# Side-chain replacements in a minibinder against a bacterial DUF3800 protein

A tryptophan stands out on the β-sheet of the target, a bacterial DUF3800 domain-containing protein. Beside it runs a patch of smaller hydrophobic side chains with charged residues around the rim.

Target sequence: MSDDTTLGGYQDVHDRPPAFGGPDGRAYSVAVYVDESPDADGRFGAALLFVQWSVEGDRVVSHLESPYLTFADTPQRAEADLRQLSLVEVKRHLDAVVAANAEHPDW

Starting binder, 70 residues: NNLTPSQRDDAEFMRLARAIARVYRRIRRKRGTDSTSEDERELRRLMKRLYRVAERLGVSAGGKEALAYQ

The binder's first helix lies across the sheet, from target Pro17 to Tyr33. Its second helix covers target Trp53 and Val60, and its C-terminal loop reaches toward target Ala19 and Phe20. All structures and binding outcomes described here come from computation, not measurement. Each variant is built on, and compared with, the best design so far, called the reference.

## Phe13→Ile

Predicted affinity falls sharply with Phe13→Ile, in the first helix. The phenylalanine rests against target Pro17, Ser29 and Val51, whereas the isoleucine variant cannot be placed reliably on the target. A shorter, β-branched side chain probably fails to cover the surface that the ring spans.

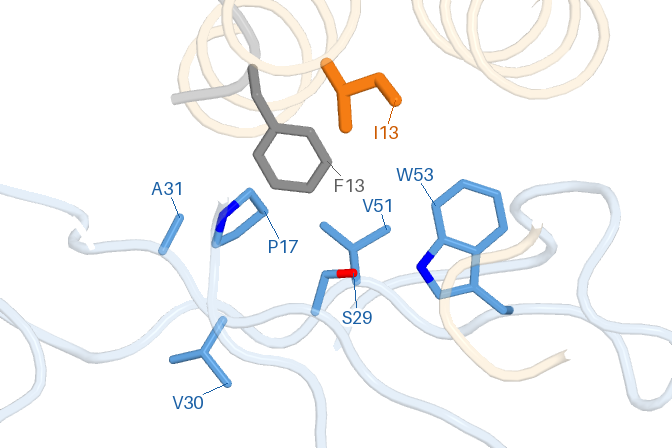
Phe13→Ile, with the old side chain in gray, the new one in orange, and target residues including Pro17, Ser29 and Val51 in blue. Throughout, dashed lines are the polar contacts of just the one model drawn; the discussion ignores those that don't recur across predictions.

## Gln7→Phe + Phe13→Tyr

Gln7→Phe + Phe13→Tyr is computed to be strongly unfavorable. In the reference, binder Gln7 lies against target Asp15, a charged neighbor that may suit a phenyl ring poorly, and the second replacement adds a hydroxyl to the ring beside target Ser29. No dependable binding arrangement emerges, and this pair alone cannot show which replacement is responsible.

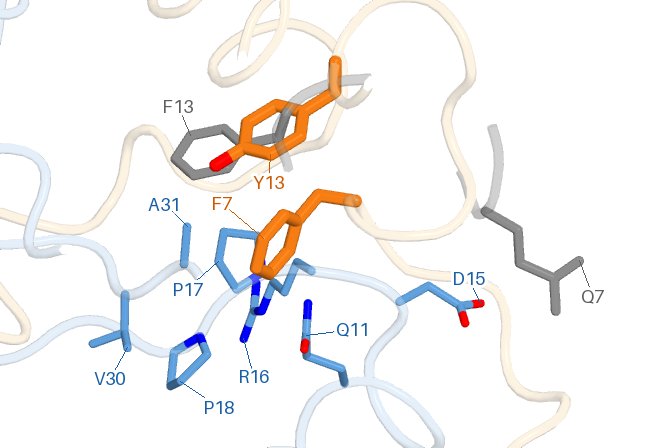
Gln7→Phe + Phe13→Tyr laid onto the reference pose, near target Asp15, Pro17 and Val30.

## Ala17→Pro

With Ala17→Pro, predicted affinity falls steeply. The alanine sits within the first helix and just grazes target Ala31, Leu49 and Val51. Proline lacks the amide hydrogen a helix needs, so distortion of the binder is a likely cause, though the modelled complex is too uncertain to confirm it.

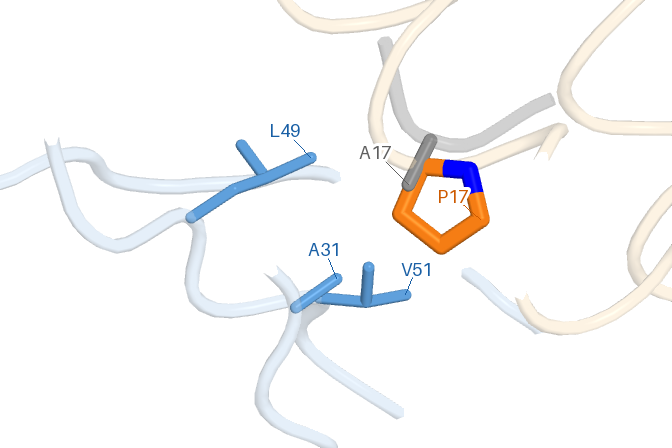
Ala17→Pro beside target Ala31, Leu49 and Val51.

## Arg18→Ile

The replacement Arg18→Ile is computed to be unfavorable. From the first helix, the arginine hydrogen-bonds to the backbone of target Val32 and forms a salt bridge with target Glu79. An isoleucine side chain can do neither, which plausibly explains the loss, but the variant's own contacts are unresolved.

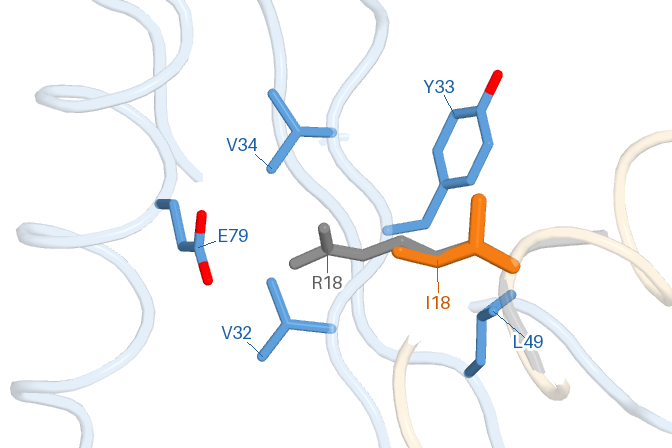
Arg18→Ile with target Val32, Tyr33 and Glu79.

## Ala17→Thr

Ala17→Thr leaves predicted affinity about where it was. Threonine makes fuller contact with target Ala31 than alanine does and reaches target His63. The extra packing may be offset by threonine's weaker preference for a helix. The starting design remains the reference.

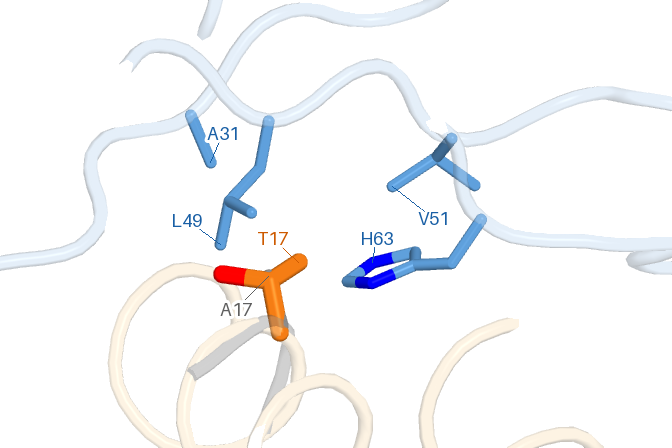
Ala17→Thr among target Ala31, Leu49, Val51 and His63.

## Arg25→Met + Leu50→Val

Predicted affinity falls a long way with Arg25→Met + Leu50→Val. Arg25, on the first helix, lies against target Tyr33, pairs with Glu65 and hydrogen-bonds to Tyr68. Leu50, on the second, covers target Val51 and Val60. The variant has no trustworthy docked position, and the cost could come from the lost charge, the shortened hydrophobic side chain or both.

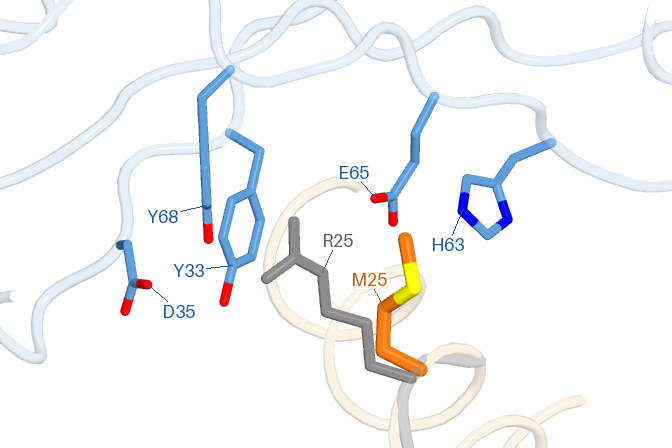
Arg25→Met laid onto the reference pose, near target Tyr33, Glu65 and Tyr68.

## Ala68→Ile

Ala68→Ile, in the C-terminal loop, is computed to be favorable. Alanine has no lasting contact here, but isoleucine settles among target Tyr10, Pro18, Phe20 and Leu87, and its backbone hydrogen-bonds to that of target Ala19. Binder Tyr69 also gains a backbone hydrogen bond with target Gly21 and a contact with Lys91.

Binder Leu67 occupies much the same patch in the starting design, so the loop appears to shift by a residue, perhaps seating better with isoleucine as its hydrophobic anchor. This variant becomes the reference.

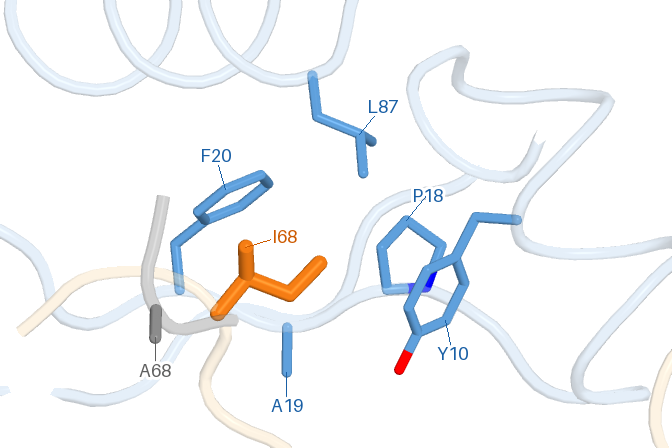
Ala68→Ile with target Tyr10, Pro18, Ala19, Phe20 and Leu87.

## Tyr51→Glu

Predicted affinity rises sharply with Tyr51→Glu, in the second helix. The tyrosine lies against target Trp53, Asp58 and Arg59. Glutamate instead contacts target Arg59 and Val60 and hydrogen-bonds to the Val60 backbone, while binder Met14 moves from target Pro17 to Val32.

A carboxylate is a good partner for a backbone amide, and the nearby positive charge may help, although no salt bridge appears in this model. Glu51 is carried forward with Ile68.

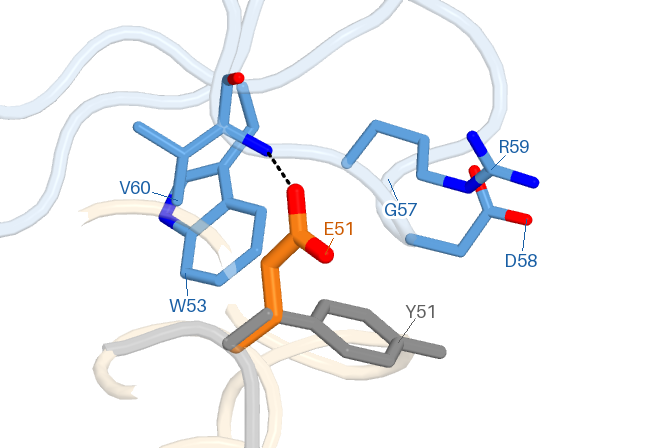
Tyr51→Glu beside target Trp53, Asp58, Arg59 and Val60.

## Ala61→Lys

Ala61→Lys is computed to be neutral. This loop position goes from brushing target Gly57 to forming a backbone hydrogen bond with it, and binder Met14 returns from target Val32 to Pro17. The new bond does not use the lysine side chain, which may therefore add little. The reference keeps alanine.

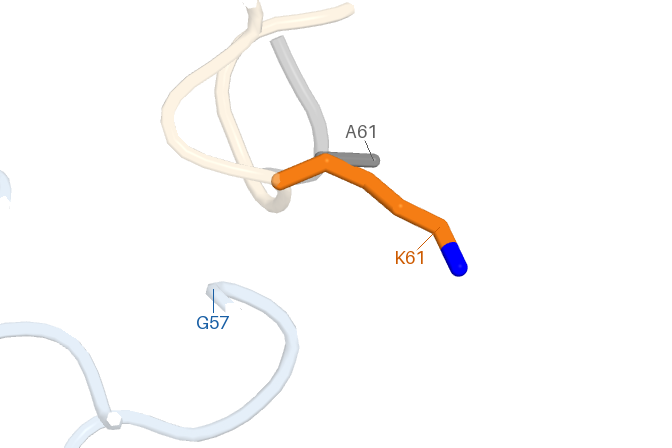
Ala61→Lys next to target Gly57.

## Arg44→Glu

Reversing a charge with Arg44→Glu makes no appreciable difference to predicted affinity. Neither residue keeps contact with the target from this part of the second helix. Binder Glu51 does gain a salt bridge with target Arg59, but without evident benefit, and the replacement is not retained.

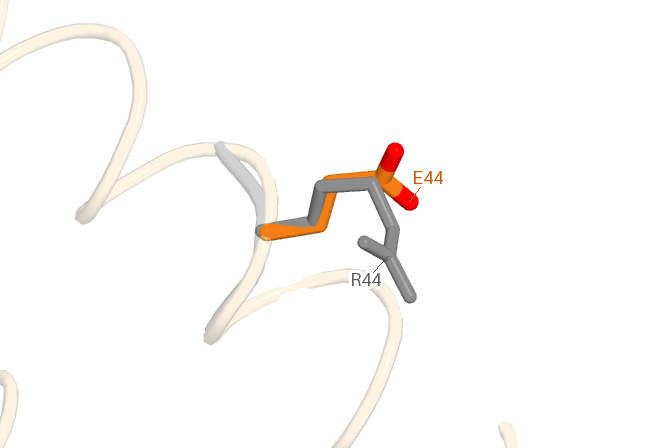
Arg44→Glu, with no target residue close enough to be drawn.

## Ala66→Ile

Predicted affinity holds steady with Ala66→Ile. In the current reference this loop alanine only skims target Tyr10 and Ala19, and isoleucine merely skims Ala19, so its added bulk seems to go unused. A salt bridge appears elsewhere, between binder Arg28 and target Asp106, but the reference stands.

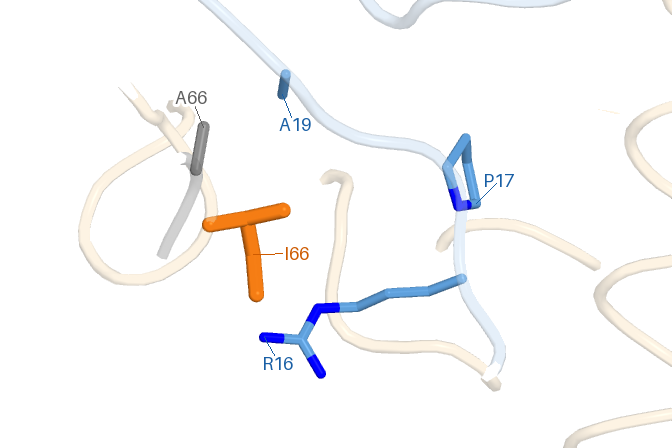
Ala66→Ile near target Arg16, Pro17 and Ala19, with the old binder laid onto the new pose.

## Ser60→Leu

The loop replacement Ser60→Leu is computed to have little effect. Serine and leucine both lean on target Trp53, and leucine finds no further partner. A larger hydrophobic group apparently adds little at this side of the tryptophan, and serine stays.

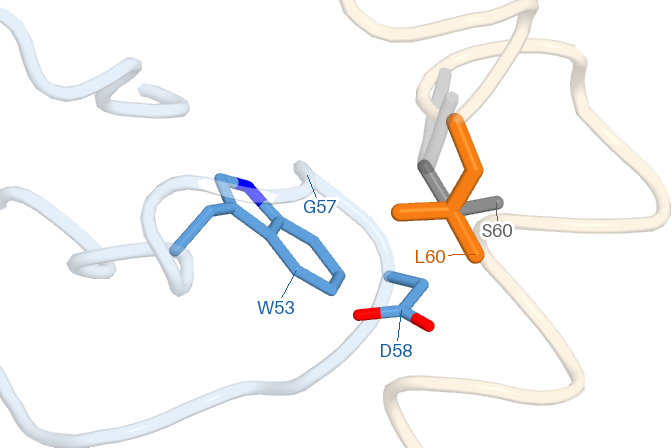
Ser60→Leu with target Trp53, Gly57 and Asp58.

## Ala66→Met

With Ala66→Met, predicted affinity is essentially unchanged. Methionine reaches well beyond alanine to meet target Ala19, Phe20, Gly21 and Ala27, and binder Val59 picks up target Pro17. These contacts do not explain the flat result, and the variant is set aside.

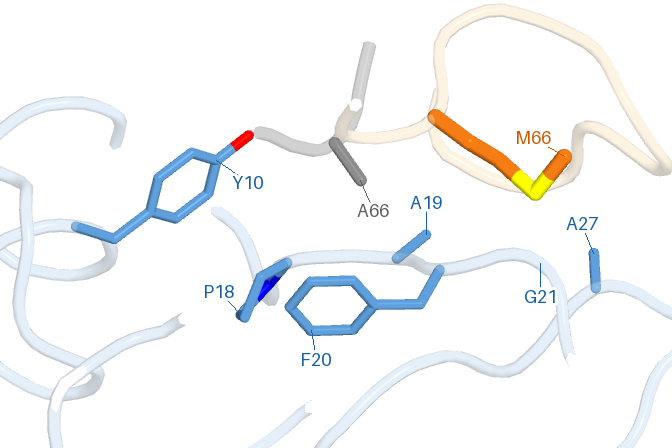
Ala66→Met among target Ala19, Phe20, Gly21 and Ala27.

## Leu67→Phe

Leu67→Phe comes out level with the reference in predicted affinity. The loop leucine, now only glancing off target Ala19, gives way to a ring against target Ala27, and binder Arg28 again pairs with target Asp106. This looks like an exchange of one peripheral contact for another. Leucine is retained.

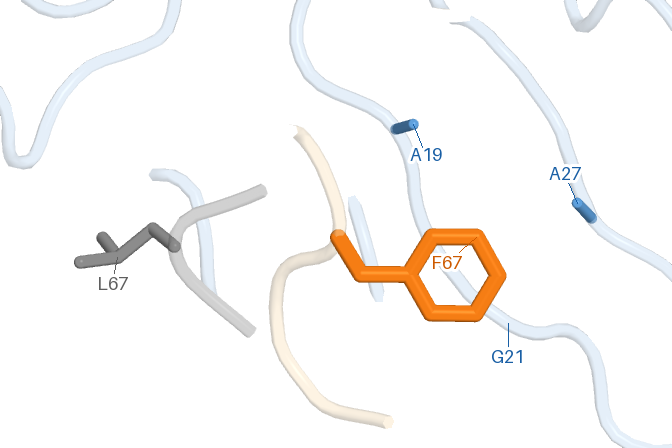
Leu67→Phe near target Ala19, Gly21 and Ala27, with the old binder laid onto the new pose.

## Ala17→Val + Gly63→Met

Together, Ala17→Val + Gly63→Met are computed to be highly unfavorable. Valine presses on target Ala31, Leu49 and Val51, which alanine only grazes, and methionine brings a previously unengaged loop position against target Ala27 and Trp53. Meanwhile binder Phe13 loses target Val51, and binder Met14 and Arg18 lose their packing against target Val32.

Valine may prop the helix away from the sheet. However, the similarly shaped threonine is tolerated, so replacing the flexible glycine could matter as much or more.

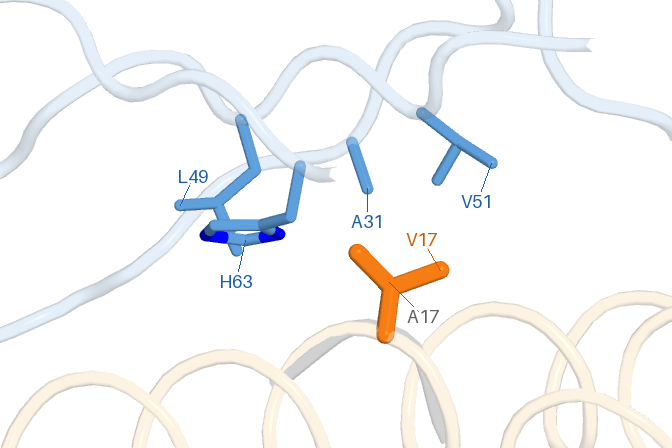
Ala17→Val facing target Ala31, Leu49, Val51 and His63.

## Lys48→Arg + Ala61→Lys

Predicted affinity scarcely moves with Lys48→Arg + Ala61→Lys. Binder position 48, on the second helix, still holds a positive charge near target Arg59, so any repulsion presumably persists. Binder Lys61 makes only faint contact with target Glu56, Gly57 and Asp58. Salt bridges form from binder Arg28 to target Asp106 and from binder Glu51 to target Arg59, yet the variant does not displace the reference.

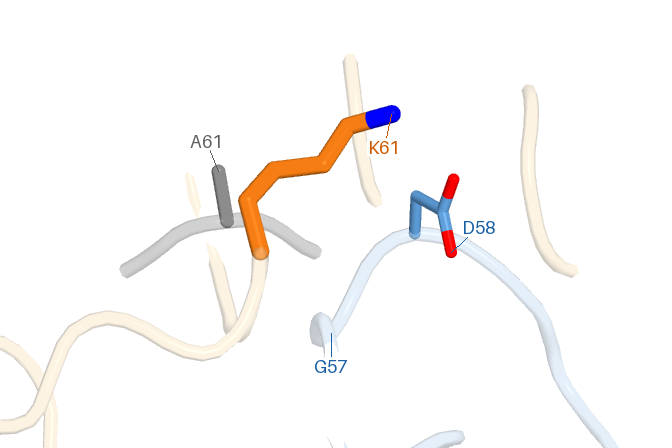
Ala61→Lys beside target Gly57 and Asp58.

## Phe13→Tyr + Gln70→Ile

Predicted affinity rises with Phe13→Tyr + Gln70→Ile. Tyrosine keeps the ring contacts with target Pro17 and Ser29 and trades Val51 for Val30 and Ala31. It also hydrogen-bonds to the target's Ser29 side chain and the backbone of Ser29 and Val30. At the binder's C-terminus, a glutamine that hardly reaches target Gly21 becomes an isoleucine resting on Phe20 and Val88. Binder Val59 gains target Pro17 as well.

A satisfied hydroxyl and added hydrophobic contact are both plausible contributors, but neither is tested alone. Tyr13 is evidently acceptable in this setting, which suggests that the earlier pair suffers from Gln7→Phe or from its different background. Both replacements enter the reference.

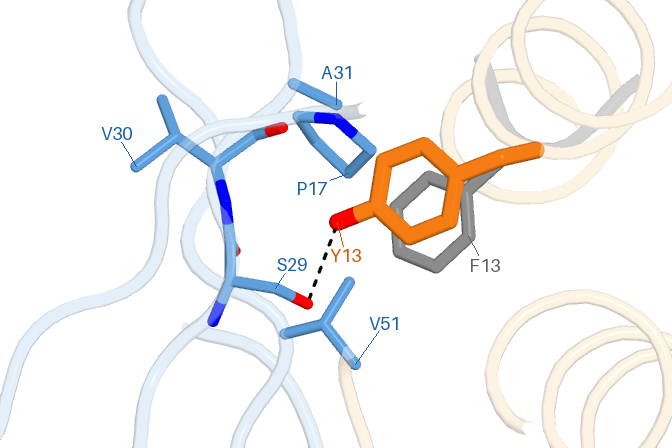
Phe13→Tyr with target Pro17, Ser29, Val30, Ala31 and Val51.

## Arg25→Phe

Arg25→Phe is computed to be unfavorable. The ring preserves contact with target Tyr33 but gives up the salt bridge to Glu65 and the hydrogen bond to Tyr68. Nearby, binder Tyr24 gains packing against target Ser62, while binder Ala21 loses target Tyr33. Hydrophobic contact seems a poor substitute for arginine's polar interactions, a reading that also fits the variant containing Met25.

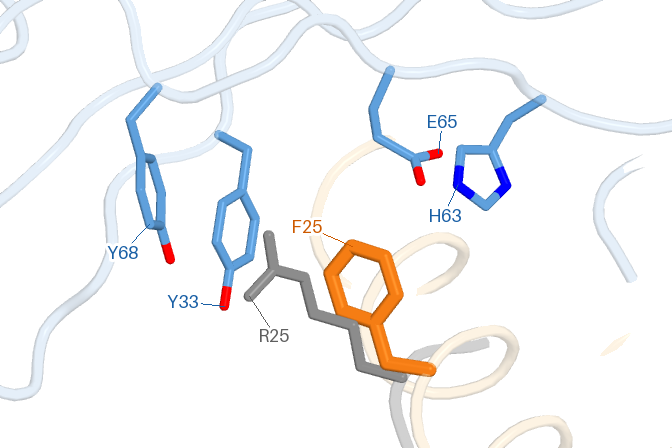
Arg25→Phe near target Tyr33, His63, Glu65 and Tyr68.

## Ala17→Ile + Ile70→Leu

With Ala17→Ile + Ile70→Leu, predicted affinity falls heavily. Binder Ile17 bears on target Ala31 and Val51 more fully than alanine does, and binder Leu70 adds target Leu87 and Lys91 to the existing Phe20 and Val88 contacts. However, binder Gln7 leaves target Asp15, binder Asp10 loses its hydrogen bond to target Gln11, and binder Tyr13 loses its bond to the backbone of target Ser29.

These losses all lie along the first helix, suggesting that bulk at position 17 displaces it, though a cost from Leu70 cannot be excluded. Neither replacement is kept.

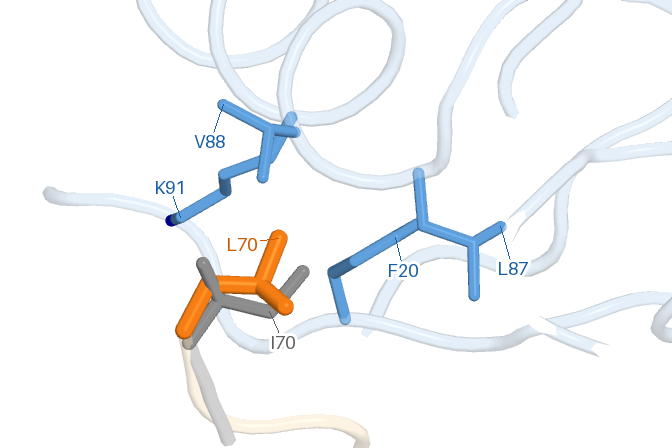
Ile70→Leu among target Phe20, Leu87, Val88 and Lys91.

## The design with Phe13→Tyr + Tyr51→Glu + Ala68→Ile + Gln70→Ile

The best design of the series carries these four replacements. Its predicted affinity is far above that of the starting binder, and its interface is modelled with confidence.

Final sequence: NNLTPSQRDDAEYMRLARAIARVYRRIRRKRGTDSTSEDERELRRLMKRLERVAERLGVSAGGKEALIYI

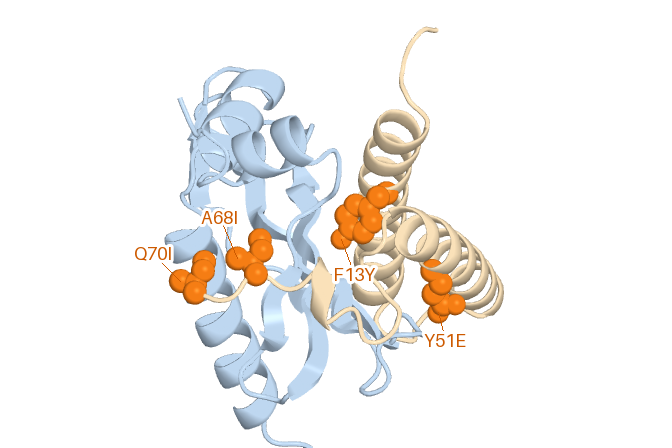
The whole final complex, with the target in pale blue, the binder in pale orange and the side chains that differ from the start as orange spheres.

## What this target wants from a binder

Along the first helix, the predictions favor an aromatic ring at binder position 13, where tyrosine can hydrogen-bond to target Ser29 and Val30. They favor a small residue at 17, with alanine sufficient and threonine tolerated, and arginines at 18 and 25 to meet target Glu79 and Glu65.

On the second helix, the largest predicted gain comes from glutamate at 51, bonded to the backbone of target Val60. It is flanked by binder Leu50 and Ala54, which cover target Val51 and Trp53. In the C-terminal loop, the predictions favor isoleucine at 68 against target Tyr10, Pro18 and Phe20. Isoleucine at 70 extends that hydrophobic contact, though its support comes only in combination with Tyr13.

The changes tried at binder positions 44, 48, 60, 61, 66 and 67 offer no clear predicted gain, even when they add contacts or salt bridges. The predictions argue against isoleucine at 13, proline at 17 and hydrophobic substitutes for Arg18 or Arg25. With less certainty, since the evidence comes from paired replacements, they also discourage valine or isoleucine at 17, phenylalanine at 7, valine at 50 and methionine at 63.